Side-chain replacements in a minibinder against a Bacillales DUF2507 domain-containing protein

Target sequence: MLNTPSPTISSFGYEIIRDHVLSSVLGKHEDEVLYWAGKDLARKFPCKTQGELIAFFADACWGTLELIKESKDGRIFHLTNDPELLQIKQRSFRLEAGFIAEQIQLANGYLTECYDEKREKQQYIMFTVKWDVKERIIQTIPTE

Starting binder, 80 residues: MVRLTKEEAEEYMSLADIEMDRIVQKIKDARGKEGYEDIKARLQREYFSYLGAAIPLNLALNNKDYFIPDKTYDFLKKVF

This is the structural model for those sequences.
């Protein structure tokens, strides 16, 4: 007990839940449900700054999140990890996309979405975050 | 537990999938409109009620045993 390290779990145990159980249970609805679950998760674990968001990814063992580009209405991030941990081919990254979208939406107050694209040859996921500065989530009405 | 035929399980799964896709589209169509968060919350609750049936159906189809809980069957009969 005294010299026992803190408990850990093998990556295989995480993969069973994340990449196999969720897929079997949710079927074709996995991506949509995970996106919404990521948004719910963001409200449970608020990240008020981009630094906190990046730190959360490391703490959750989701990988290294890096800001690549920032503009007035968007951000691009890359997610990298050890290739064996990333599981890029099998895993749906809609969970992370929903988490990112909600954290940024809570921070800026505009309707925000996040898209993910797997770059399998390069072994990273590109997250494209976009918000509409004309559409506030509380009072936004379409202006067309 | 209720045993469905393969054809019944496939039909119920398809009906649920169609409704869930329809709900997702309604949420997308509401984006940018006044009251979006309330509309989304209501539609998500409806989506999750269908998901509650879709999960046992998907498992029954994957396992090829076609057994679903009584409550799932009751829900399916009620809505379809």
């Amino acid at each position: 007990m005294l010299n026992t390290p803190s408990p850990t779990i093998s990556s295989f145990g995480y993969e069973i839940i994340r990449d196999h159980v969720l897929s079997s249970v949710l079927g074709k609805h996995e991506d949509e449900v995970l996106y919404w679950a990521g948004k719910d998760l963001a409200r449970k674990f608020p990240c008020k700054t981009q630094g906190e968001l990046i730190a959360f990814f490391a703490d959750a063992c989701w990988g290294t999140l890096e800001l690549i580009k920032e503009s007035k209405d968007g951000r691009i991030f890359h997610l990298t990890n050890d290739p064996e941990l990333l599981q890029i081919k099998q895993r749906s990254f809609r969970l992370e996309a929903g988490f990112i979208a909600e954290q940024i939406q809570l921070a800026n107050g505009y309707l925000t979405e996040c898209y993910d694209e797997k770059r399998e040859k390069q072994q990273y996921i590109m997250f494209t975050v976009k918000w509409d500065v004309k559409e506030r989530i509380i009072q936004t009405i379409p202006t067309e | 537990m209720v045993r469905l035929t393969k054809e019944e399980a496939e039909e119920y799964m398809s009906l649920a999938d169609i409704e869930m896709d329809r709900i997702v589209q309604k949420i997308k169509d509401a984006r940018g409109k006044e009251g979006y968060e309330d509309i989304k919350a209501r539609l998500q609750r409806e989506y999750f009620s269908y998901l509650g049936a879709a999960i046992p159906l998907n498992l029954a189809l994957n396992n090829k045993d076609y057994f679903i809980p009584d409550k799932t069957y009751d829900f399916l009969k009620k809505v379809f």

The site centred on target residues S24 to K39, including hydrophobic V25 and L26, a loop carrying K28 and H29, and a helix presenting W36. Target L111, E113 and E135 formed a further patch. The binder engaged the site through helices 1 and 2 and the loop between them.

All structures and changes in binding here came from computation, not experiment. Each design was made from, and compared with, the best one so far, called the template. Target residues are labelled as such, and the rest belong to the binder.

1. D17K+Y36V changed a helix 1 aspartate that lay against target K28 and hydrogen-bonded to target H29, plus a tyrosine touching target L111. The design ranked far worse and could not be placed reliably. Repulsion between the new lysine and target K28 was a plausible cause, though Y36V may have contributed.

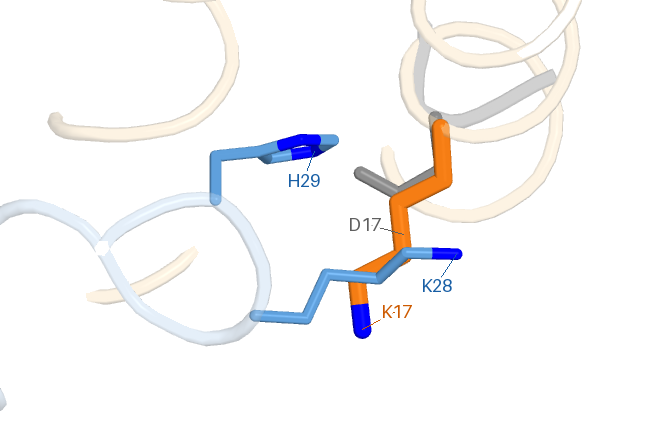
D17K overlaid on the earlier pose near target K28 and H29, with the old side chain gray, the new one orange and target residues blue. Dashes in these pictures mark polar contacts in a single prediction; the text goes by what most predictions agree on, which may be fewer bonds.

2. R31Y+E34I altered the loop, where R31 touched target L111 and formed a salt bridge with target E113, while E34 had no stable contact. Computed binding stayed about level, and the template was kept. Y31 still touched both target residues, so its ring may have compensated for the missing charge pair.

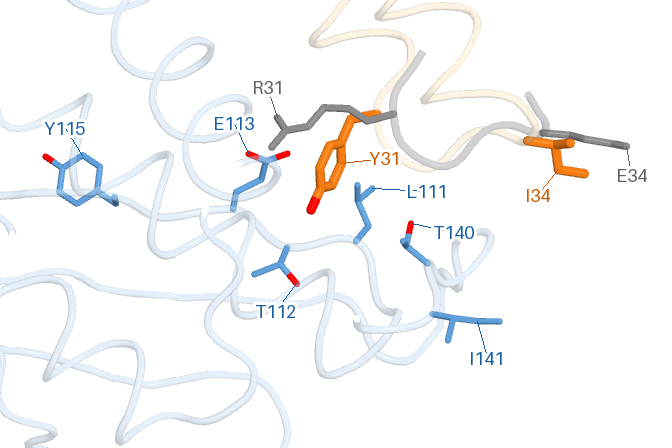
R31Y+E34I with target L111, E113 and their neighbours.

3. A54Y+N62Q replaced two helix 2 residues, an alanine with no lasting contact and an asparagine that grazed target S24. This was a better predicted binder and became the template. Y54 lay against target G27 and H29 and hydrogen-bonded to the backbone of target K28, while Q62 reached the backbone of target S24. D17 also gained a salt bridge to target K28 but lost its packing against target H29. Both longer side chains probably spanned gaps, though their contributions were not separated.

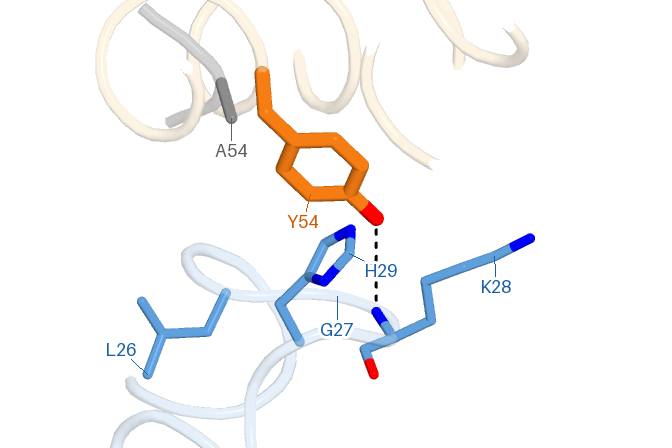
A54Y beside target L26 through H29.

4. I27L+Q62T involved an isoleucine resting on target W36 and the glutamine bonded to target S24. Computed binding went down. L27 still met target W36, but V24 lost its contact with that ring, and T62 held nothing steadily. Threonine was probably too short to reach the target backbone.

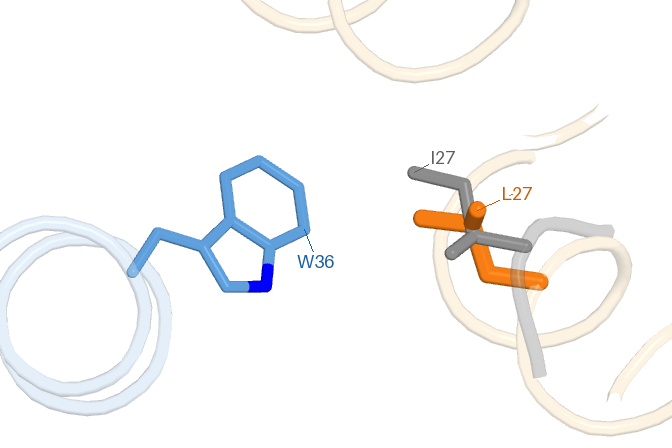
I27L next to target W36.

5. A16L+E37L+F67E changed three residues without a consistent target partner. The result was a predicted gain, and all three were carried forward. Only L37 made a new direct contact, with target I137, while Y36 settled against target L111 and K40 sat near target K39. Added hydrophobic packing may have helped, but so might effects within the binder.

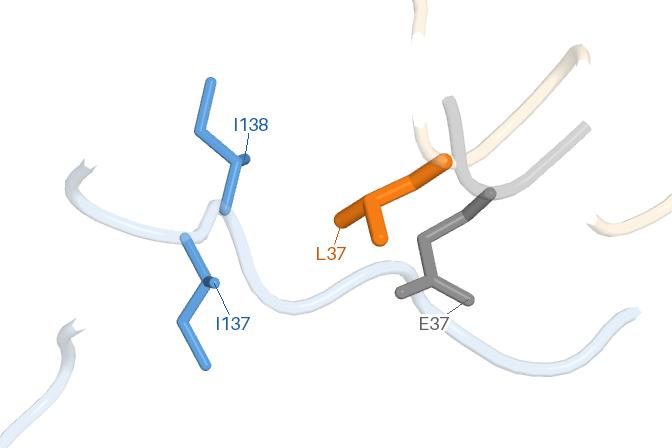
E37L with target I137 and I138.

6. L37Y+Y54T+I55W replaced the residues touching target I137, the target's G27 to H29 loop and target V25, respectively. The predicted loss was large. The binder shifted, with Y37 meeting target R43 and T140 and W55 staying on target V25. T54 lost hold of the loop, and D17 lost its hydrogen bond to target H29. The new contacts apparently could not offset a looser grip on that loop.

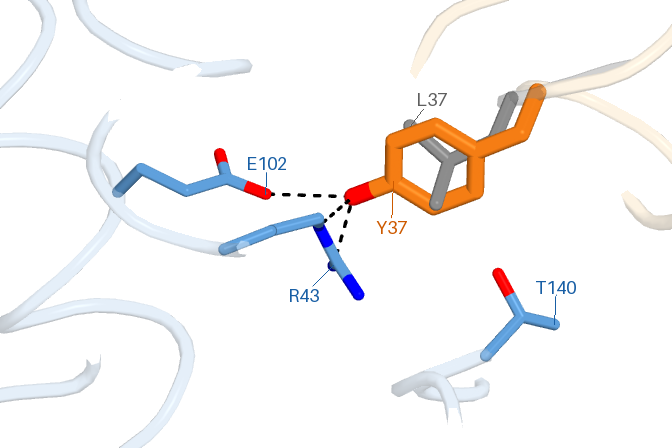
L37Y near target R43, E102 and T140, with the old binder overlaid on the new pose.

7. D21S+N58W exchanged an aspartate paired with target K28 and an asparagine bonded to the backbone of target S24. The design ranked far worse, with no dependable binding arrangement. Serine lacks the charge for a salt bridge, and tryptophan may have been too bulky, so either could have been responsible.

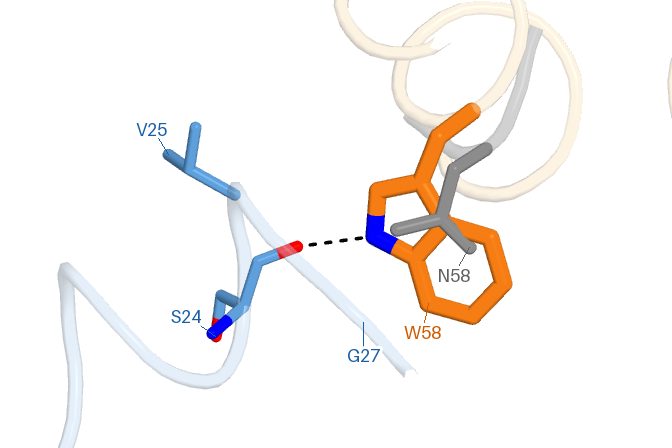
N58W beside target S24, V25 and G27.

8. R31H+Y47R changed the arginine paired with target E113 and a tyrosine that hydrogen-bonded to target H29 and leaned on target W36. Computed binding fell sharply, and the binder's position became uncertain. Since position 31 had tolerated tyrosine, Y47R was the likelier cause, with flexible, charged arginine a poor substitute for the ring.

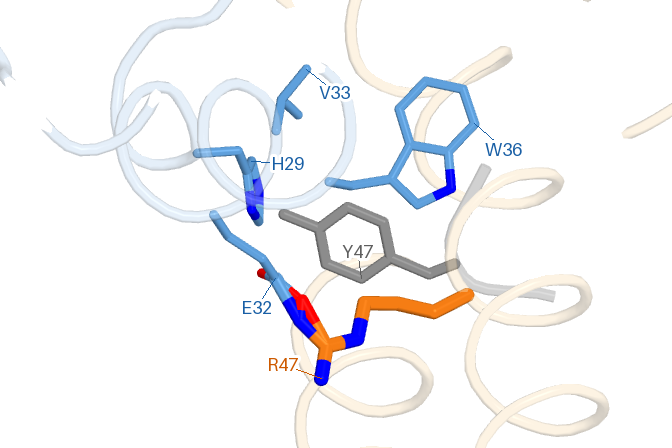
Y47R among target H29, E32, V33 and W36.

9. L15K+A60N put polar side chains at two helical positions that had no regular contact with the target. The pair was predicted to improve binding, and this design became the template. Neither new residue engaged the target, so the contacts did not explain the gain.

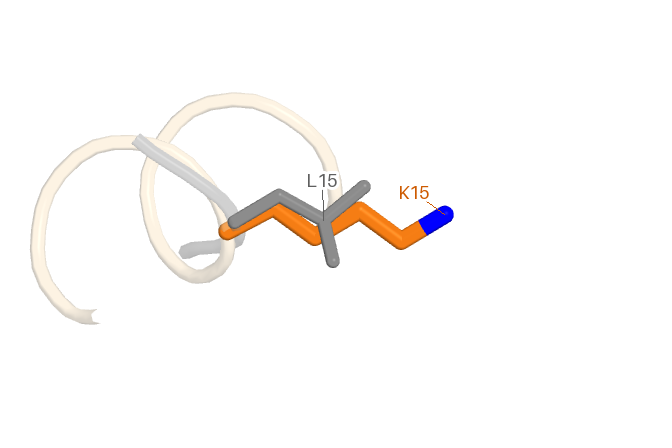
L15K, with no target residue near enough to draw.

10. Y36F+Y54V replaced one tyrosine that brushed target L111 and another that lay along the target's G27 to H29 loop. This was a much poorer predicted binder. F36 packed against target L111, but V54 kept only target H29, losing the backbone hydrogen bond. V24 left target W36, and Q62 lost part of its bonding to target S24. As in design 6, a short side chain at 54 seemed unable to cover the loop.

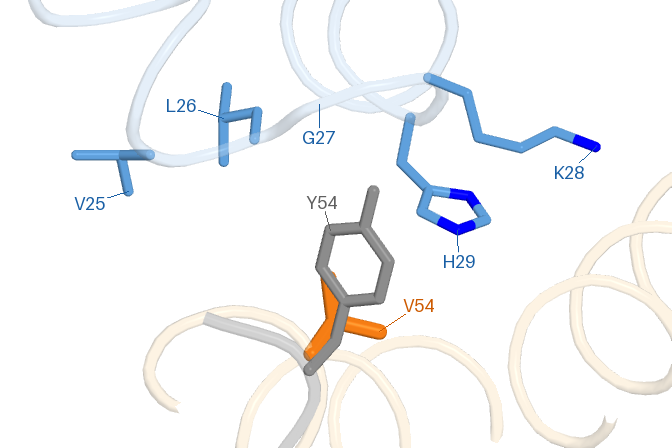
Y54V alongside target V25 through H29.

11. G32R+Q62N changed a loop glycine that skimmed target L111 and E135, and the glutamine hydrogen-bonded to target S24. The ranking hardly moved, so the template stayed. R32 only grazed target E135, and N62 only grazed target S24, while V24 lost target W36 and R31 lost target L111. Unless R32 compensated, these contacts mattered little, hinting that Y54 had contributed more than Q62 in design 3.

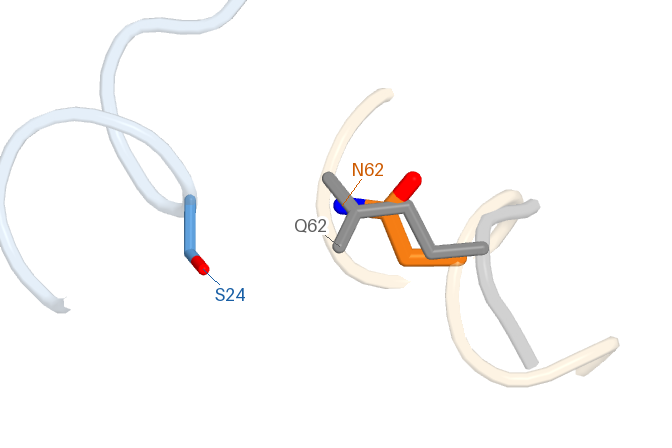
Q62N near target S24.

12. D21E+V24I+L51K altered the salt bridge partner of target K28, a valine against target E32 and W36, and a leucine on target L26. A large predicted loss followed, and no reliable complex emerged. Burying lysine against a hydrophobic residue was the obvious suspect, although the two conservative replacements also added bulk.

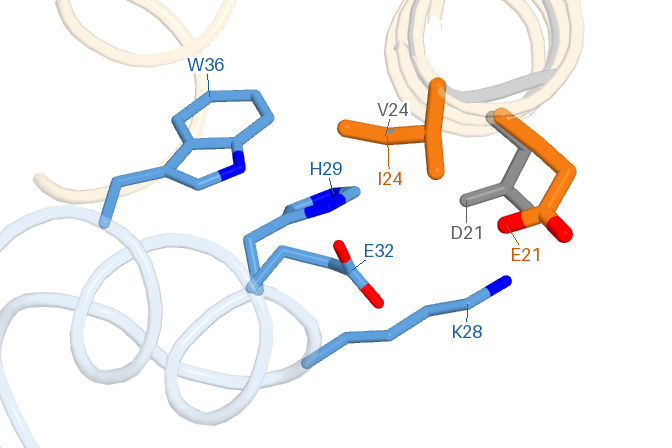
D21E+V24I overlaid on the earlier pose, with target K28, H29, E32 and W36.

13. K40N+Q62M replaced a lysine close to the like-charged target K39 and the glutamine on target S24. The design ranked worse. N40 had no steady partner, M62 made only glancing contact with target S24, and V24 lost target W36. Relieving the repulsion apparently did not cover these losses, even with L37 touching target I137 and L51 reaching target V33.

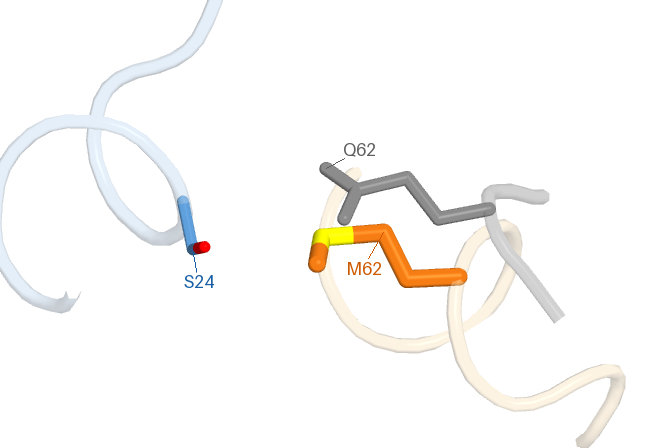
Q62M beside target S24.

14. F48Y+Y54H swapped the aromatic residues lying on target W36 and the target's G27 to H29 loop. Together they were predicted to impair binding. Y48 stayed on target W36, whereas H54 touched only target H29. Histidine probably lacked the reach for tyrosine's backbone hydrogen bond, though a cost from the new hydroxyl at 48 could not be excluded.

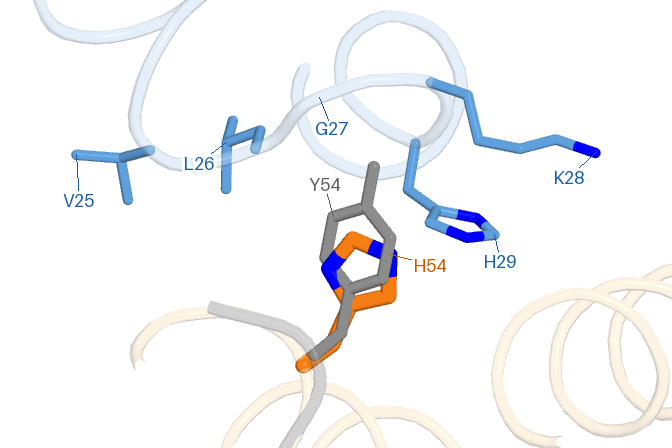
Y54H with target V25 through H29.

15. K40F+Y47R changed the lysine near target K39 and the tyrosine spanning target H29 and W36. Computed binding dropped steeply, leaving no trustworthy placement. Y47R had now accompanied a large loss with two different partners, which strengthened the case for tyrosine without isolating it.

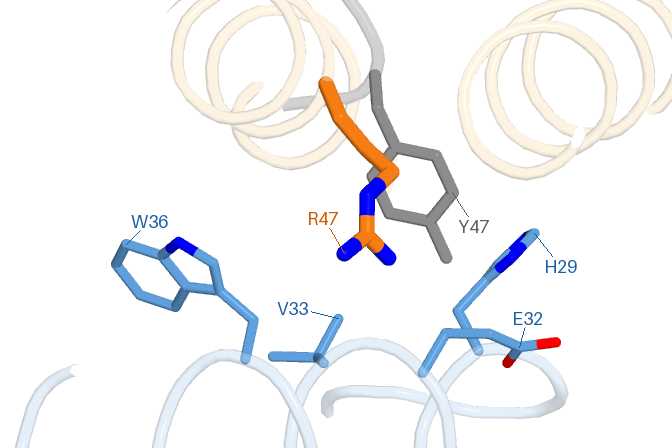
Y47R facing target H29, E32, V33 and W36.

16. L59V+Q62F replaced a leucine lightly touching target S24 and V25, and the glutamine bonded to target S24. The design was a poorer predicted binder. V59 lost contact and F62 rested against target S24 without hydrogen bonding, although N58 gained a bond to the backbone of target V25. This edge seemed to suit a polar amide better than a hydrophobic ring.

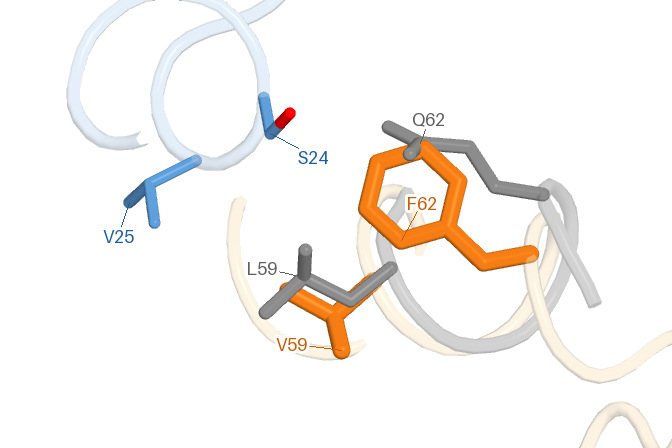
L59V+Q62F near target S24 and V25.

17. D17N+D21G+R31E changed both aspartates facing target K28 and the arginine paired with target E113. It ranked far worse. N17 kept its packing and the hydrogen bond to target H29, but G21 lost the salt bridge and E31 put a negative charge beside target E113. Poorer charge matching probably hurt, and glycine may also have destabilized helix 1.

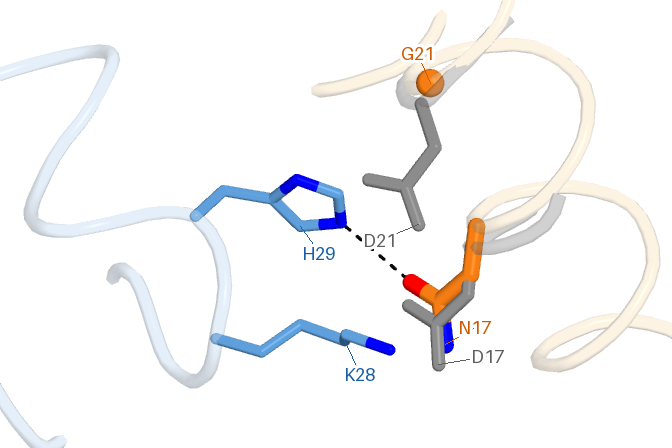
D17N+D21G with target K28 and H29.

The best design overall was design 9, which carried A54Y+N62Q, A16L+E37L+F67E and L15K+A60N. It ranked far better than the start, and its interface was predicted with confidence.

Final sequence: MVRLTKEEAEEYMSKLDIEMDRIVQKIKDARGKEGYLDIKARLQREYFSYLGAYIPLNLNLQNKDYEIPDKTYDFLKKVF

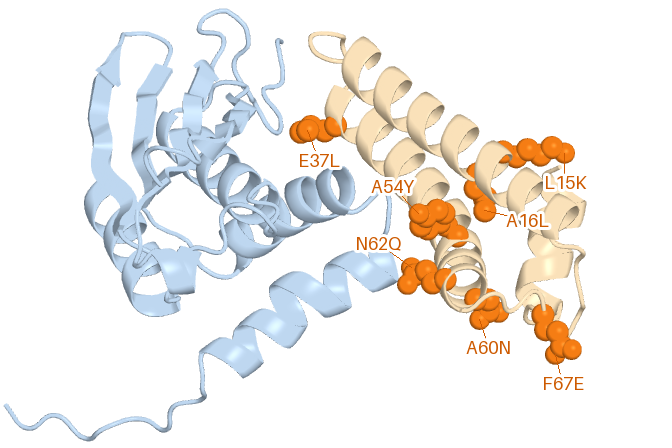
The final complex, with the target pale blue, the binder pale orange and side chains that differ from the start as orange spheres.

Because replacements always came in groups, the preferences at single positions remained inferences. The predictions favored a close grip on the target's G27 to H29 loop: tyrosine at 54 to reach its backbone, tyrosine at 47 to link target H29 and W36, a hydrogen-bonding residue at 17, and aspartate at 21 opposite target K28. Around these, V24, I27, Q44 and F48 surrounded target W36, M20 touched target H29, and hydrophobic L51 and I55 covered target L26 and V25. Amides at 58 and 62 suited target S24, and position 31 accepted arginine or tyrosine.

The predictions disfavored designs with smaller residues at 54, positive charge at 17, 47 or 51, serine or glycine at 21, an acid at 31, tryptophan at 58, or threonine or hydrophobic side chains at 62.